Mutating a nanobody against a DUF4373 protein

The starting design is a nanobody that lies across a patch of helices and loops on a DUF4373 domain-containing protein from Bacteroidales, using all three CDR loops and part of its framework. However plausible they look, the structures and binding effects here are computed, not measured.

Target: MARPKKLALESFPFSVEFFSDEKVIGIDGEFGSKGVLAMVLLMCAIYRSNGYFMHWNAQACVELSGETASISPELLNAVVLRLVKRGFFDRGLFNTAHVLTSKAIQRRYFAAVRRRASWHNALYVFPDVLADDARPKVTMFASD

Starting nanobody: EVQLVESGGGLVQAGGSLRLSCVASGIIPSSYWMAWYRQPPGNERDWVATISGGLIDYADSVKGRFTVSRDNAKNTLYLQMNSLEPEDTATYYCWDFLHDIWGQGTLVTVSS

Computed backbone of the complex, before any changes:
């Protein structure tokens, strides 16, 4: 059986402005440094798996939390839910399909893969992320 | 092994109130994510409300009218629905994140 086409990135640019971003400051204020680490773990998991999205379920939560002993599954899920509520992840797709993604995540992904052909019908892709006239800068979070 | 049973649905006039209950047959820790969904007749299932520990969130269409809460001693999730509108007519389901299980649903009909 043939394996699916790989969508994963092996690396992504990390903004020098990460710790001054208001979303990161907000998570740090609510959850402390473990919450900020959870944000980094979540970004790695998304780009490492489906590239521009991932499915969120209890198994994914437990597996990802197991990558560092300092983050419990409960803390990780609380950070995810707060990020969804604050609009870092798309609320619509999260609540209907349990998917972690955003326009900012997709803009960074499509900038990195250099190919945009045939993406407008891809699962969970936002149409305006693929607009011909858009030339996104590669940023971490607050590109919107 | 864990099962969810919803109750409290029925027929109510617009502007009325109902309280739905979801009783779990097993222990679900209070920090764990549970949610209410609803399926209007002939439509897909929509998210209504989320509760996880101290975090609560609502769909825009119900914010201010619905209140989700938990009673850990009774292992029960509640949805208090006030100022009901005909658009709230649906089968209401509770859902548990940890086990990915759904209840069988309770029908709410709001007549004008």
């Amino acid at each position: 059986m043939a394996r699916p086409k790989k969508l994963a990135l092996e690396s992504f640019p990390f903004s020098v402005e990460f710790f001054s971003d208001e979303k990161v400051i907000g998570i740090d204020g609510e959850f402390g440094s473990k919450g900020v680490l959870a944000m980094v773990l979540l970004m790695c998991a998304i780009y490492r798996s489906n590239g521009y999205f991932m499915h969120w379920n209890a198994q994914a939560c437990v597996e990802l939390s197991g990558e560092t002993a300092s983050i419990s599954p409960e803390l990780l899920n609380a950070v995810v839910l707060r990020l969804v509520k604050r609009g870092f992840f798309d609320r619509g797709l999260f609540n209907t399909a349990h998917v972690l993604t955003s326009k900012a995540i997709q803009r960074r992904y499509f900038a990195a893969v250099r190919r945009r052909a045939s993406w407008h019908n891809a699962l969970y892709v936002f149409p305006d992320v693929l607009a011909d006239d858009a030339r996104p800068k590669v940023t971490m979070f607050a590109s919107d | 092994e864990v099962q969810l049973v919803e109750s409290g649905g029925g027929l109510v006039q617009a502007g009325g109130s109902l309280r739905l209950s979801c009783v779990a047959s097993g222990i679900i820790p209070s920090s764990y994510w549970m949610a209410w969904y609803r399926q209007p007749p002939g439509n897909e299932r929509d998210w209504v409300a989320t509760i996880s520990g101290g975090l609560i969130d609502y769909a825009d269409s119900v914010k201010g009218r619905f209140t989700v809460s938990r009673d850990n001693a009774k292992n029960t999730l509640y949805l208090q629905m006030n100022s009901l509108e005909p658009e709230d007519t649906a089968t209401y389901y509770c859902w548990d994140f940890l086990h990915d299980i759904w209840g069988q649903g309770t029908l709410v009909t709001v007549s004008s």

Numbering is sequential along each chain, not by an antibody scheme. In CDR1, Trp33 rests on the target's Leu81 and Phe94. CDR2 runs past the target's Leu81, Arg82 and Lys85 to Arg91, which forms salt bridges with the nanobody's Asp57 and Asp60. Framework residues Tyr37 and Trp47 meet the target's Asn95, while Trp95 and Phe97 of CDR3 lie against target His98 and Trp56, respectively.

Every mutation is in the nanobody. Each mutant is compared with the parent sequence, the top-ranked design at that point, and replaces it only by ranking higher.

What happens on changing tyrosine 32 to valine, serine 52 to asparagine, leucine 55 to lysine and tyrosine 58 to tryptophan? Tyr32 rests on target Glu74, Ser52 grazes target Asn77 and Leu81, Leu55 covers target Leu81 and Arg82, and Tyr58's backbone hydrogen-bonds to target Arg91.

Result: The mutant ranks far lower and has no reliable pose, so its contacts are unknown. Lysine may be unwelcome beside the positive Arg82.

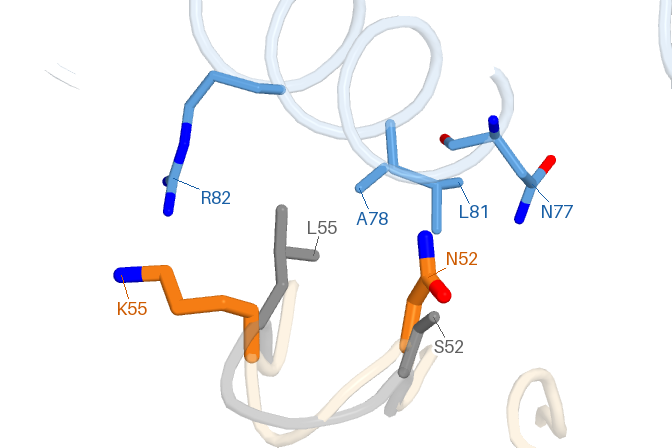
Leucine 55 to lysine and serine 52 to asparagine, overlaid on the parent's pose near target Asn77, Leu81 and Arg82, with old side chains gray, new ones orange and target residues blue. Throughout, dashed lines are the polar contacts of just the one model drawn; a bond that most other predictions lack is treated as absent in the text.

How about serine 31 to leucine, tryptophan 33 to asparagine, threonine 50 to aspartate and isoleucine 56 to leucine? Ser31 skims target Glu74, Trp33 and, more lightly, Thr50 touch target Leu81, and Ile56's backbone hydrogen-bonds to target Lys85.

Result: This set is predicted to diminish binding sharply, leaving the placement uncertain. Aspartate may put a charge too near the oily Leu81.

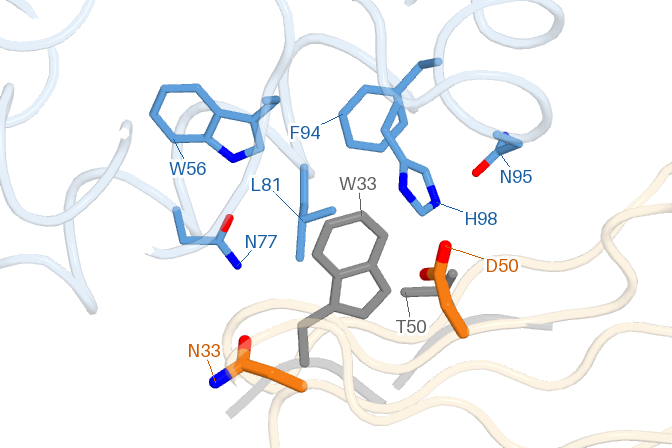
Tryptophan 33 to asparagine and threonine 50 to aspartate, overlaid on the parent's pose near target Leu81, Phe94 and Asn95.

What do serine 31 to glutamate and threonine 50 to valine do? Ser31 in CDR1 only brushes target Glu74, as Thr50 in CDR2 does target Leu81 and Asn95.

Result: The pair ranks much lower, with no trustworthy pose. Valine keeps threonine's shape but loses its hydroxyl; such faint contacts don't explain the drop.

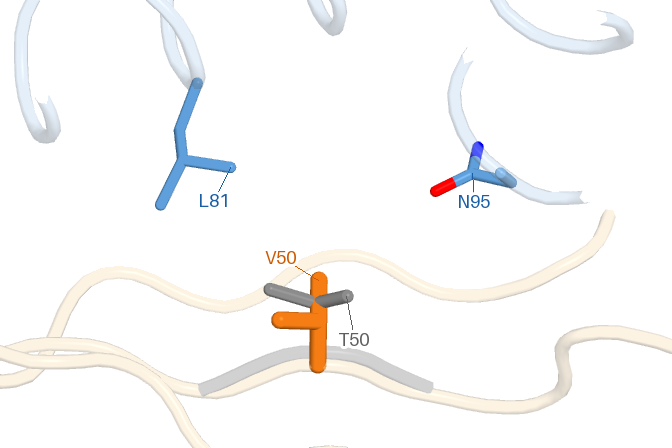
Threonine 50 to valine, overlaid on the parent's pose beside target Leu81 and Asn95.

What about tryptophan 33 to isoleucine, leucine 55 to proline, aspartate 57 to tyrosine and tyrosine 58 to histidine? The first two flank target Leu81, and the others bond to target Arg91.

Result: Predicted binding falls steeply, and no clear complex emerges. Tyrosine cannot keep Asp57's salt bridge, and proline may distort CDR2.

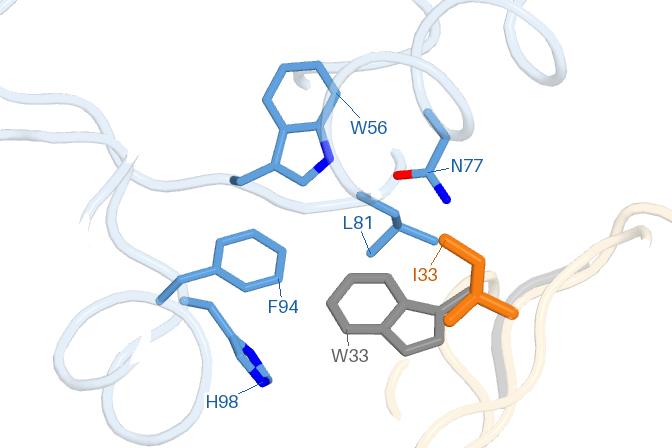
Tryptophan 33 to isoleucine, overlaid on the parent's pose near target Asn77, Leu81 and Phe94.

How does the design respond to tyrosine 32 to aspartate, tryptophan 33 to arginine, leucine 55 to lysine and leucine 98 to serine? The first three cover target Glu74, Leu81, Phe94 and Arg82, while Leu98 in CDR3 grazes target Ala58.

Result: It ranks far lower and cannot be placed reliably. Three charges now replace uncharged contact residues, probably a poor match for the hydrophobic surface around Leu81.

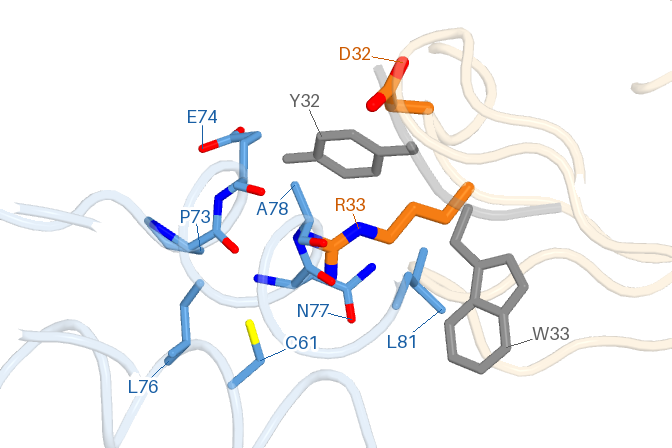
Tryptophan 33 to arginine and tyrosine 32 to aspartate, overlaid on the parent's pose near target Glu74, Asn77 and Leu81.

What follows from serine 52 to glycine, leucine 55 to isoleucine, leucine 98 to glutamate and histidine 99 to asparagine? Ser52 and Leu55 border target Leu81, Leu98 skims target Ala58, and His99 has no lasting contact.

Result: Together they are predicted to diminish binding greatly, and the pose is unresolved. Glycine could loosen CDR2, though no mutation can be singled out.

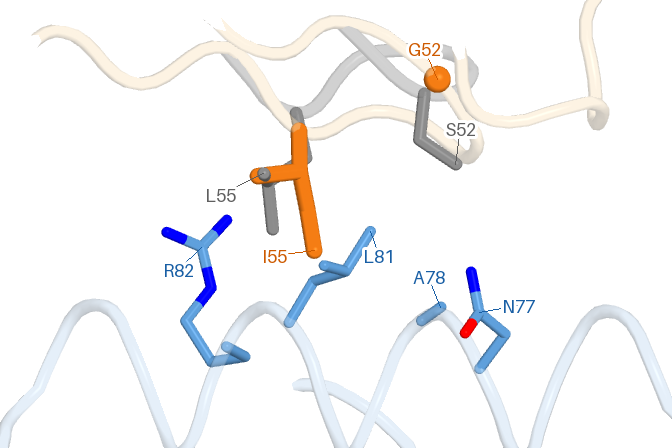
Leucine 55 to isoleucine and serine 52 to glycine, overlaid on the parent's pose near target Asn77, Leu81 and Arg82.

And tyrosine 32 to aspartate, leucine 98 to arginine, histidine 99 to proline and aspartate 100 to asparagine? Tyr32 leans on target Glu74; of the CDR3 trio, only Leu98 reaches the target, at Ala58.

Result: The mutant lands far below its parent, without a dependable pose. Asp32 may repel Glu74, or proline may reshape CDR3.

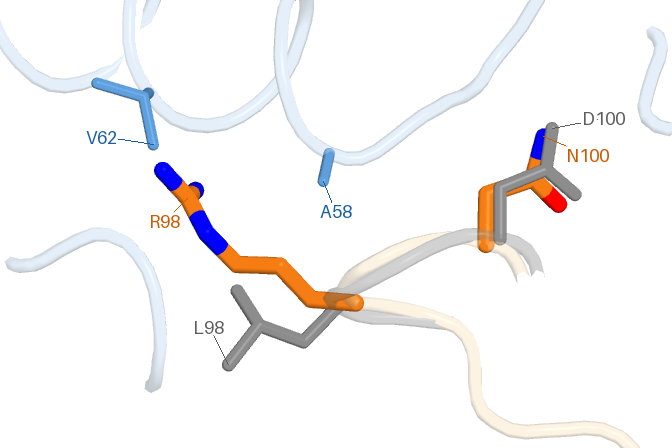
Aspartate 100 to asparagine and leucine 98 to arginine, overlaid on the parent's pose near target Ala58 and Val62.

What comes of tryptophan 33 to methionine and serine 52 to methionine? Trp33 lies against target Leu81 and Phe94, and Ser52 brushes target Asn77 and Leu81.

Result: A large loss of binding is predicted, and the position on the target is uncertain. Methionine lacks tryptophan's flat ring and may be too long for serine's place.

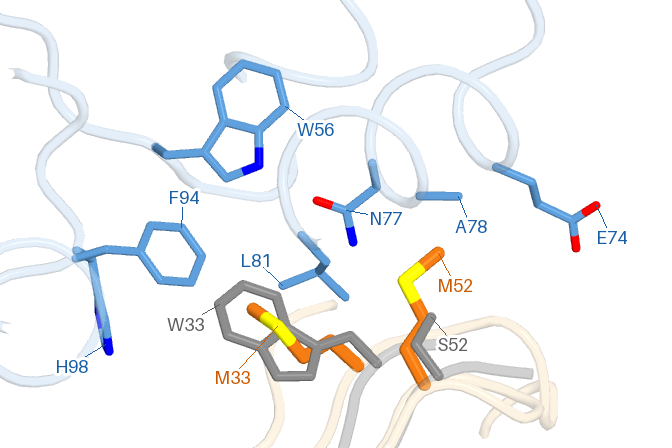
Tryptophan 33 to methionine and serine 52 to methionine, with target Asn77, Leu81 and Phe94.

How do tyrosine 32 to leucine, tryptophan 33 to tyrosine, serine 52 to aspartate and leucine 98 to glutamine fare? The two aromatics meet target Glu74, Leu81 and Phe94; the other two lightly touch target Asn77, Leu81 and Ala58.

Result: They rank much lower, with no settled pose. Keeping a ring at 33 is not enough here, perhaps because Asp52 brings charge beside Leu81.

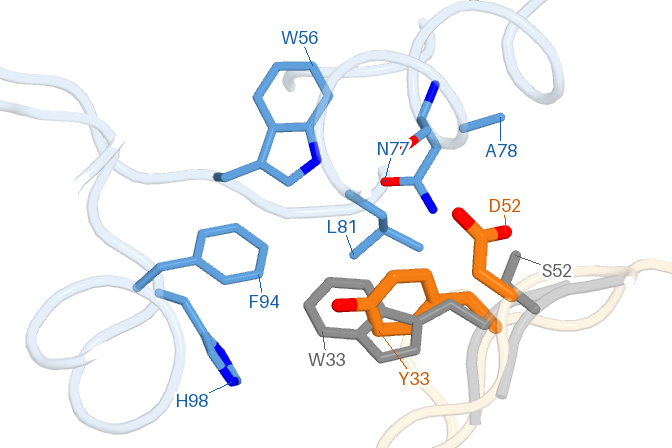
Tryptophan 33 to tyrosine and serine 52 to aspartate, overlaid on the parent's pose near target Asn77, Leu81 and Phe94.

What is the effect of tyrosine 32 to phenylalanine, isoleucine 56 to valine, aspartate 57 to asparagine and leucine 98 to methionine? These residues contact target Glu74, Lys85, Arg91 and, faintly, Ala58.

Result: Though conservative, the mutations are predicted to diminish binding severely, and the pose is unreliable. Asparagine is aspartate's size but neutral, so the lost salt bridge to Arg91 is a plausible cause.

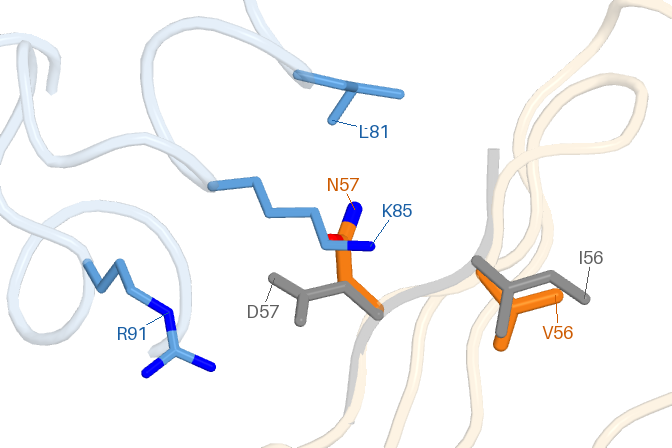
Aspartate 57 to asparagine and isoleucine 56 to valine, overlaid on the parent's pose near target Lys85 and Arg91.

What if we change tyrosine 32 to glutamate, leucine 55 to aspartate, aspartate 57 to tryptophan and tyrosine 58 to phenylalanine? Tyr32 touches target Glu74, and the CDR2 residues span target Leu81 to Arg91.

Result: The ranking plunges, and no convincing complex forms. Moving the acid from 57 to 55 probably sacrifices both a salt bridge and hydrophobic cover for Leu81.

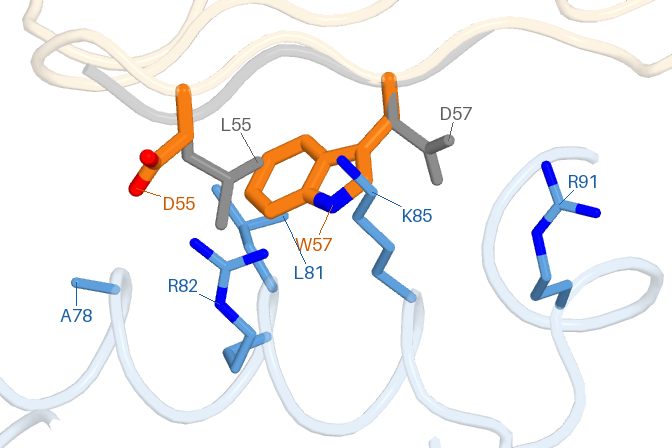
Aspartate 57 to tryptophan and leucine 55 to aspartate, overlaid on the parent's pose near target Leu81, Arg82 and Arg91.

Where do isoleucine 56 to arginine and aspartate 57 to histidine lead? Both residues touch target Lys85, and Asp57 also pairs with target Arg91.

Result: This mutant ranks far lower, its placement unclear. Removing an acid and adding a base likely clashes with this positive stretch of the target.

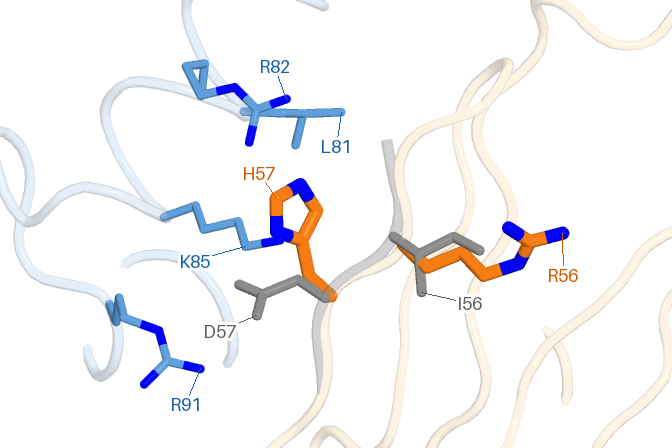
Aspartate 57 to histidine and isoleucine 56 to arginine, overlaid on the parent's pose near target Arg82, Lys85 and Arg91.

How about tyrosine 32 to phenylalanine with threonine 50 to tyrosine? Tyr32 rests on target Glu74, and Thr50 skims target Leu81 and Asn95.

Result: Binding is predicted to diminish greatly, with no firm pose. Every replacement of Thr50 so far has fared badly, hinting that its small size and hydroxyl both matter, but none was tested alone.

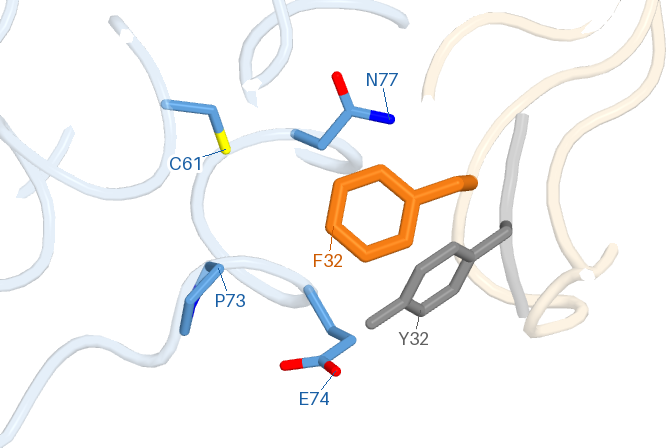
Tyrosine 32 to phenylalanine, with target Pro73, Glu74 and Asn77.

What do serine 31 to asparagine, leucine 55 to tryptophan, aspartate 57 to glycine and alanine 59 to serine bring? Ser31 grazes target Glu74, Leu55 covers target Leu81 and Arg82, and Asp57 pairs with target Arg91, which Ala59 brushes.

Result: The mutant ranks much lower and lacks a reliable pose. Glycine removes the salt bridge, and tryptophan may be too bulky at 55.

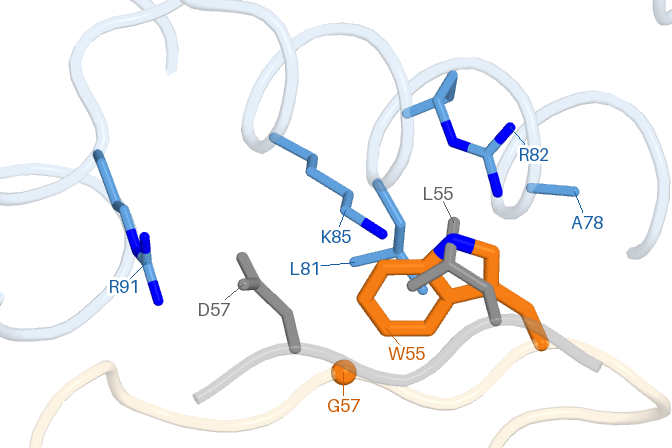
Leucine 55 to tryptophan and aspartate 57 to glycine, with target Leu81, Arg82, Lys85 and Arg91.

What happens with tryptophan 33 to histidine and leucine 55 to isoleucine? Both residues lie against target Leu81, with Trp33 also reaching target Phe94 and Leu55 target Arg82.

Result: The pair is predicted to boost binding and becomes the parent sequence. His33 gives up Phe94 but stays on Leu81 and hydrogen-bonds to target Asn77. Ile55 keeps leucine's contacts and adds target Ala78. A compact ring with polar nitrogens seems to suit a spot where a polar and an oily side chain adjoin on a helix. Neither mutation can take sole credit, and Ile55 appeared earlier in a much lower-ranked mutant, so its companions matter.

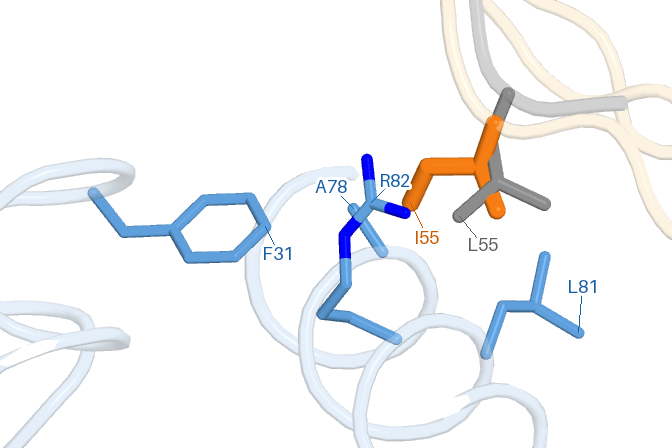
Leucine 55 to isoleucine, with target Phe31, Ala78, Leu81 and Arg82.

How does this parent take threonine 50 to aspartate, isoleucine 55 to proline, aspartate 57 to alanine and leucine 98 to tyrosine? Ile55 covers target Ala78, Leu81 and Arg82, Asp57 pairs with target Arg91, and Thr50 and Leu98 graze target Asn95 and Ala58, respectively.

Result: It ranks far lower, with no dependable pose, so the parent stays. Alanine cannot form the salt bridge, and proline may strain CDR2.

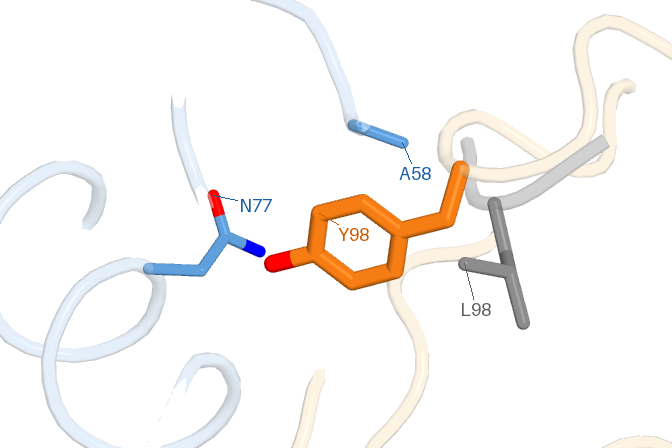
Leucine 98 to tyrosine, overlaid on the parent's pose near target Ala58 and Asn77.

What about serine 52 to threonine, isoleucine 56 to valine, aspartate 57 to tyrosine and leucine 98 to isoleucine? Ser52 skims target Asn77 and Leu81, Ile56 and Asp57 bond to target Lys85 and Arg91, and Leu98 brushes target Ala58.

Result: A steep drop in binding is predicted, with the pose unresolved. Three mutations are mild, which casts suspicion on the loss of Asp57.

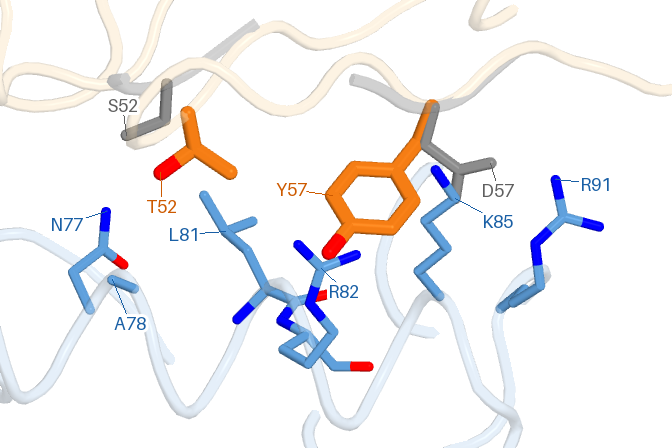
Aspartate 57 to tyrosine and serine 52 to threonine, overlaid on the parent's pose near target Asn77, Leu81, Lys85 and Arg91.

What comes of serine 31 to aspartate, glycine 53 to isoleucine, isoleucine 56 to glutamine and aspartate 100 to asparagine? In this parent, only Ile56 has a steady contact, its backbone hydrogen bond to target Lys85.

Result: The mutant ranks higher and becomes the parent sequence. Gln56 keeps the backbone bond, while Ile53 and Asn100 make no lasting contact. Asp31 settles against target Glu74 despite their like charges, which does not explain a gain. Elsewhere, Trp47 gains a hydrogen bond to target Asn95, Gly54's backbone gains one to target Arg82, and Ile55 trades target Ala78 for Lys85. CDR2 may be seated better, though no mutation is isolated as the cause.

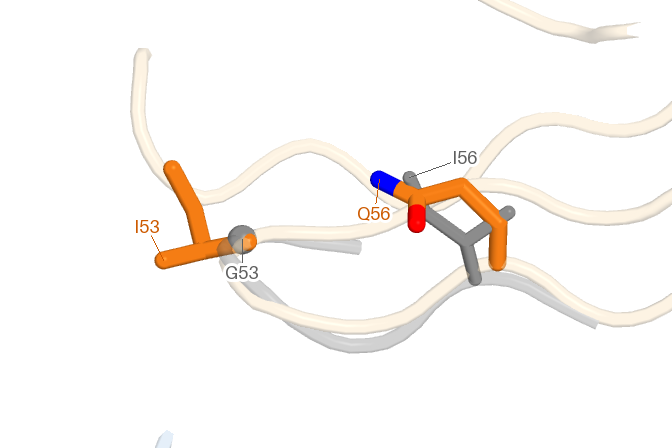
Isoleucine 56 to glutamine and glycine 53 to isoleucine, with no target residue near enough to be drawn.

That mutant is the best overall, ranking far higher than the start with a confidently predicted interface. It carries Asp31, His33, Ile53, Ile55, Gln56 and Asn100.

Final nanobody: EVQLVESGGGLVQAGGSLRLSCVASGIIPSDYHMAWYRQPPGNERDWVATISIGIQDYADSVKGRFTVSRDNAKNTLYLQMNSLEPEDTATYYCWDFLHNIWGQGTLVTVSS

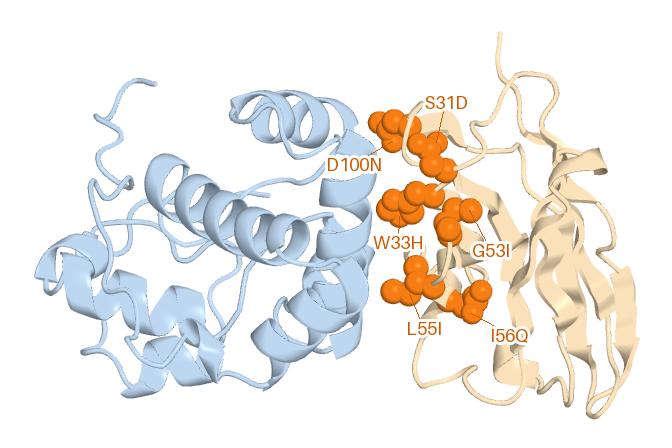
The final complex, with the target pale blue, the nanobody pale orange and side chains that differ from the start as orange spheres.

The predictions favor a binder that covers the target's Leu81 and satisfies the polar groups around it. That means a small hydrogen-bonding ring, histidine, at 33 for target Asn77, and a medium-sized hydrophobic side chain at 55. The backbone at 54, 56 and 58 bonds to target Arg82, Lys85 and Arg91, and acids at 57 and 60 pair with Arg91. The aromatics Tyr37, Trp47, Trp95 and Phe97, never mutated, hold the target's loops at Trp56, Asn57, Asn95 and His98.

The predictions disfavor losing Asp57, or putting charge, proline or great bulk at 55. Every mutant altering Tyr32, Thr50, Ser52, Tyr58 or Leu98 also ranks far lower, so these are best kept. Since mutations always come in groups, those warnings are patterns rather than verdicts on single residues.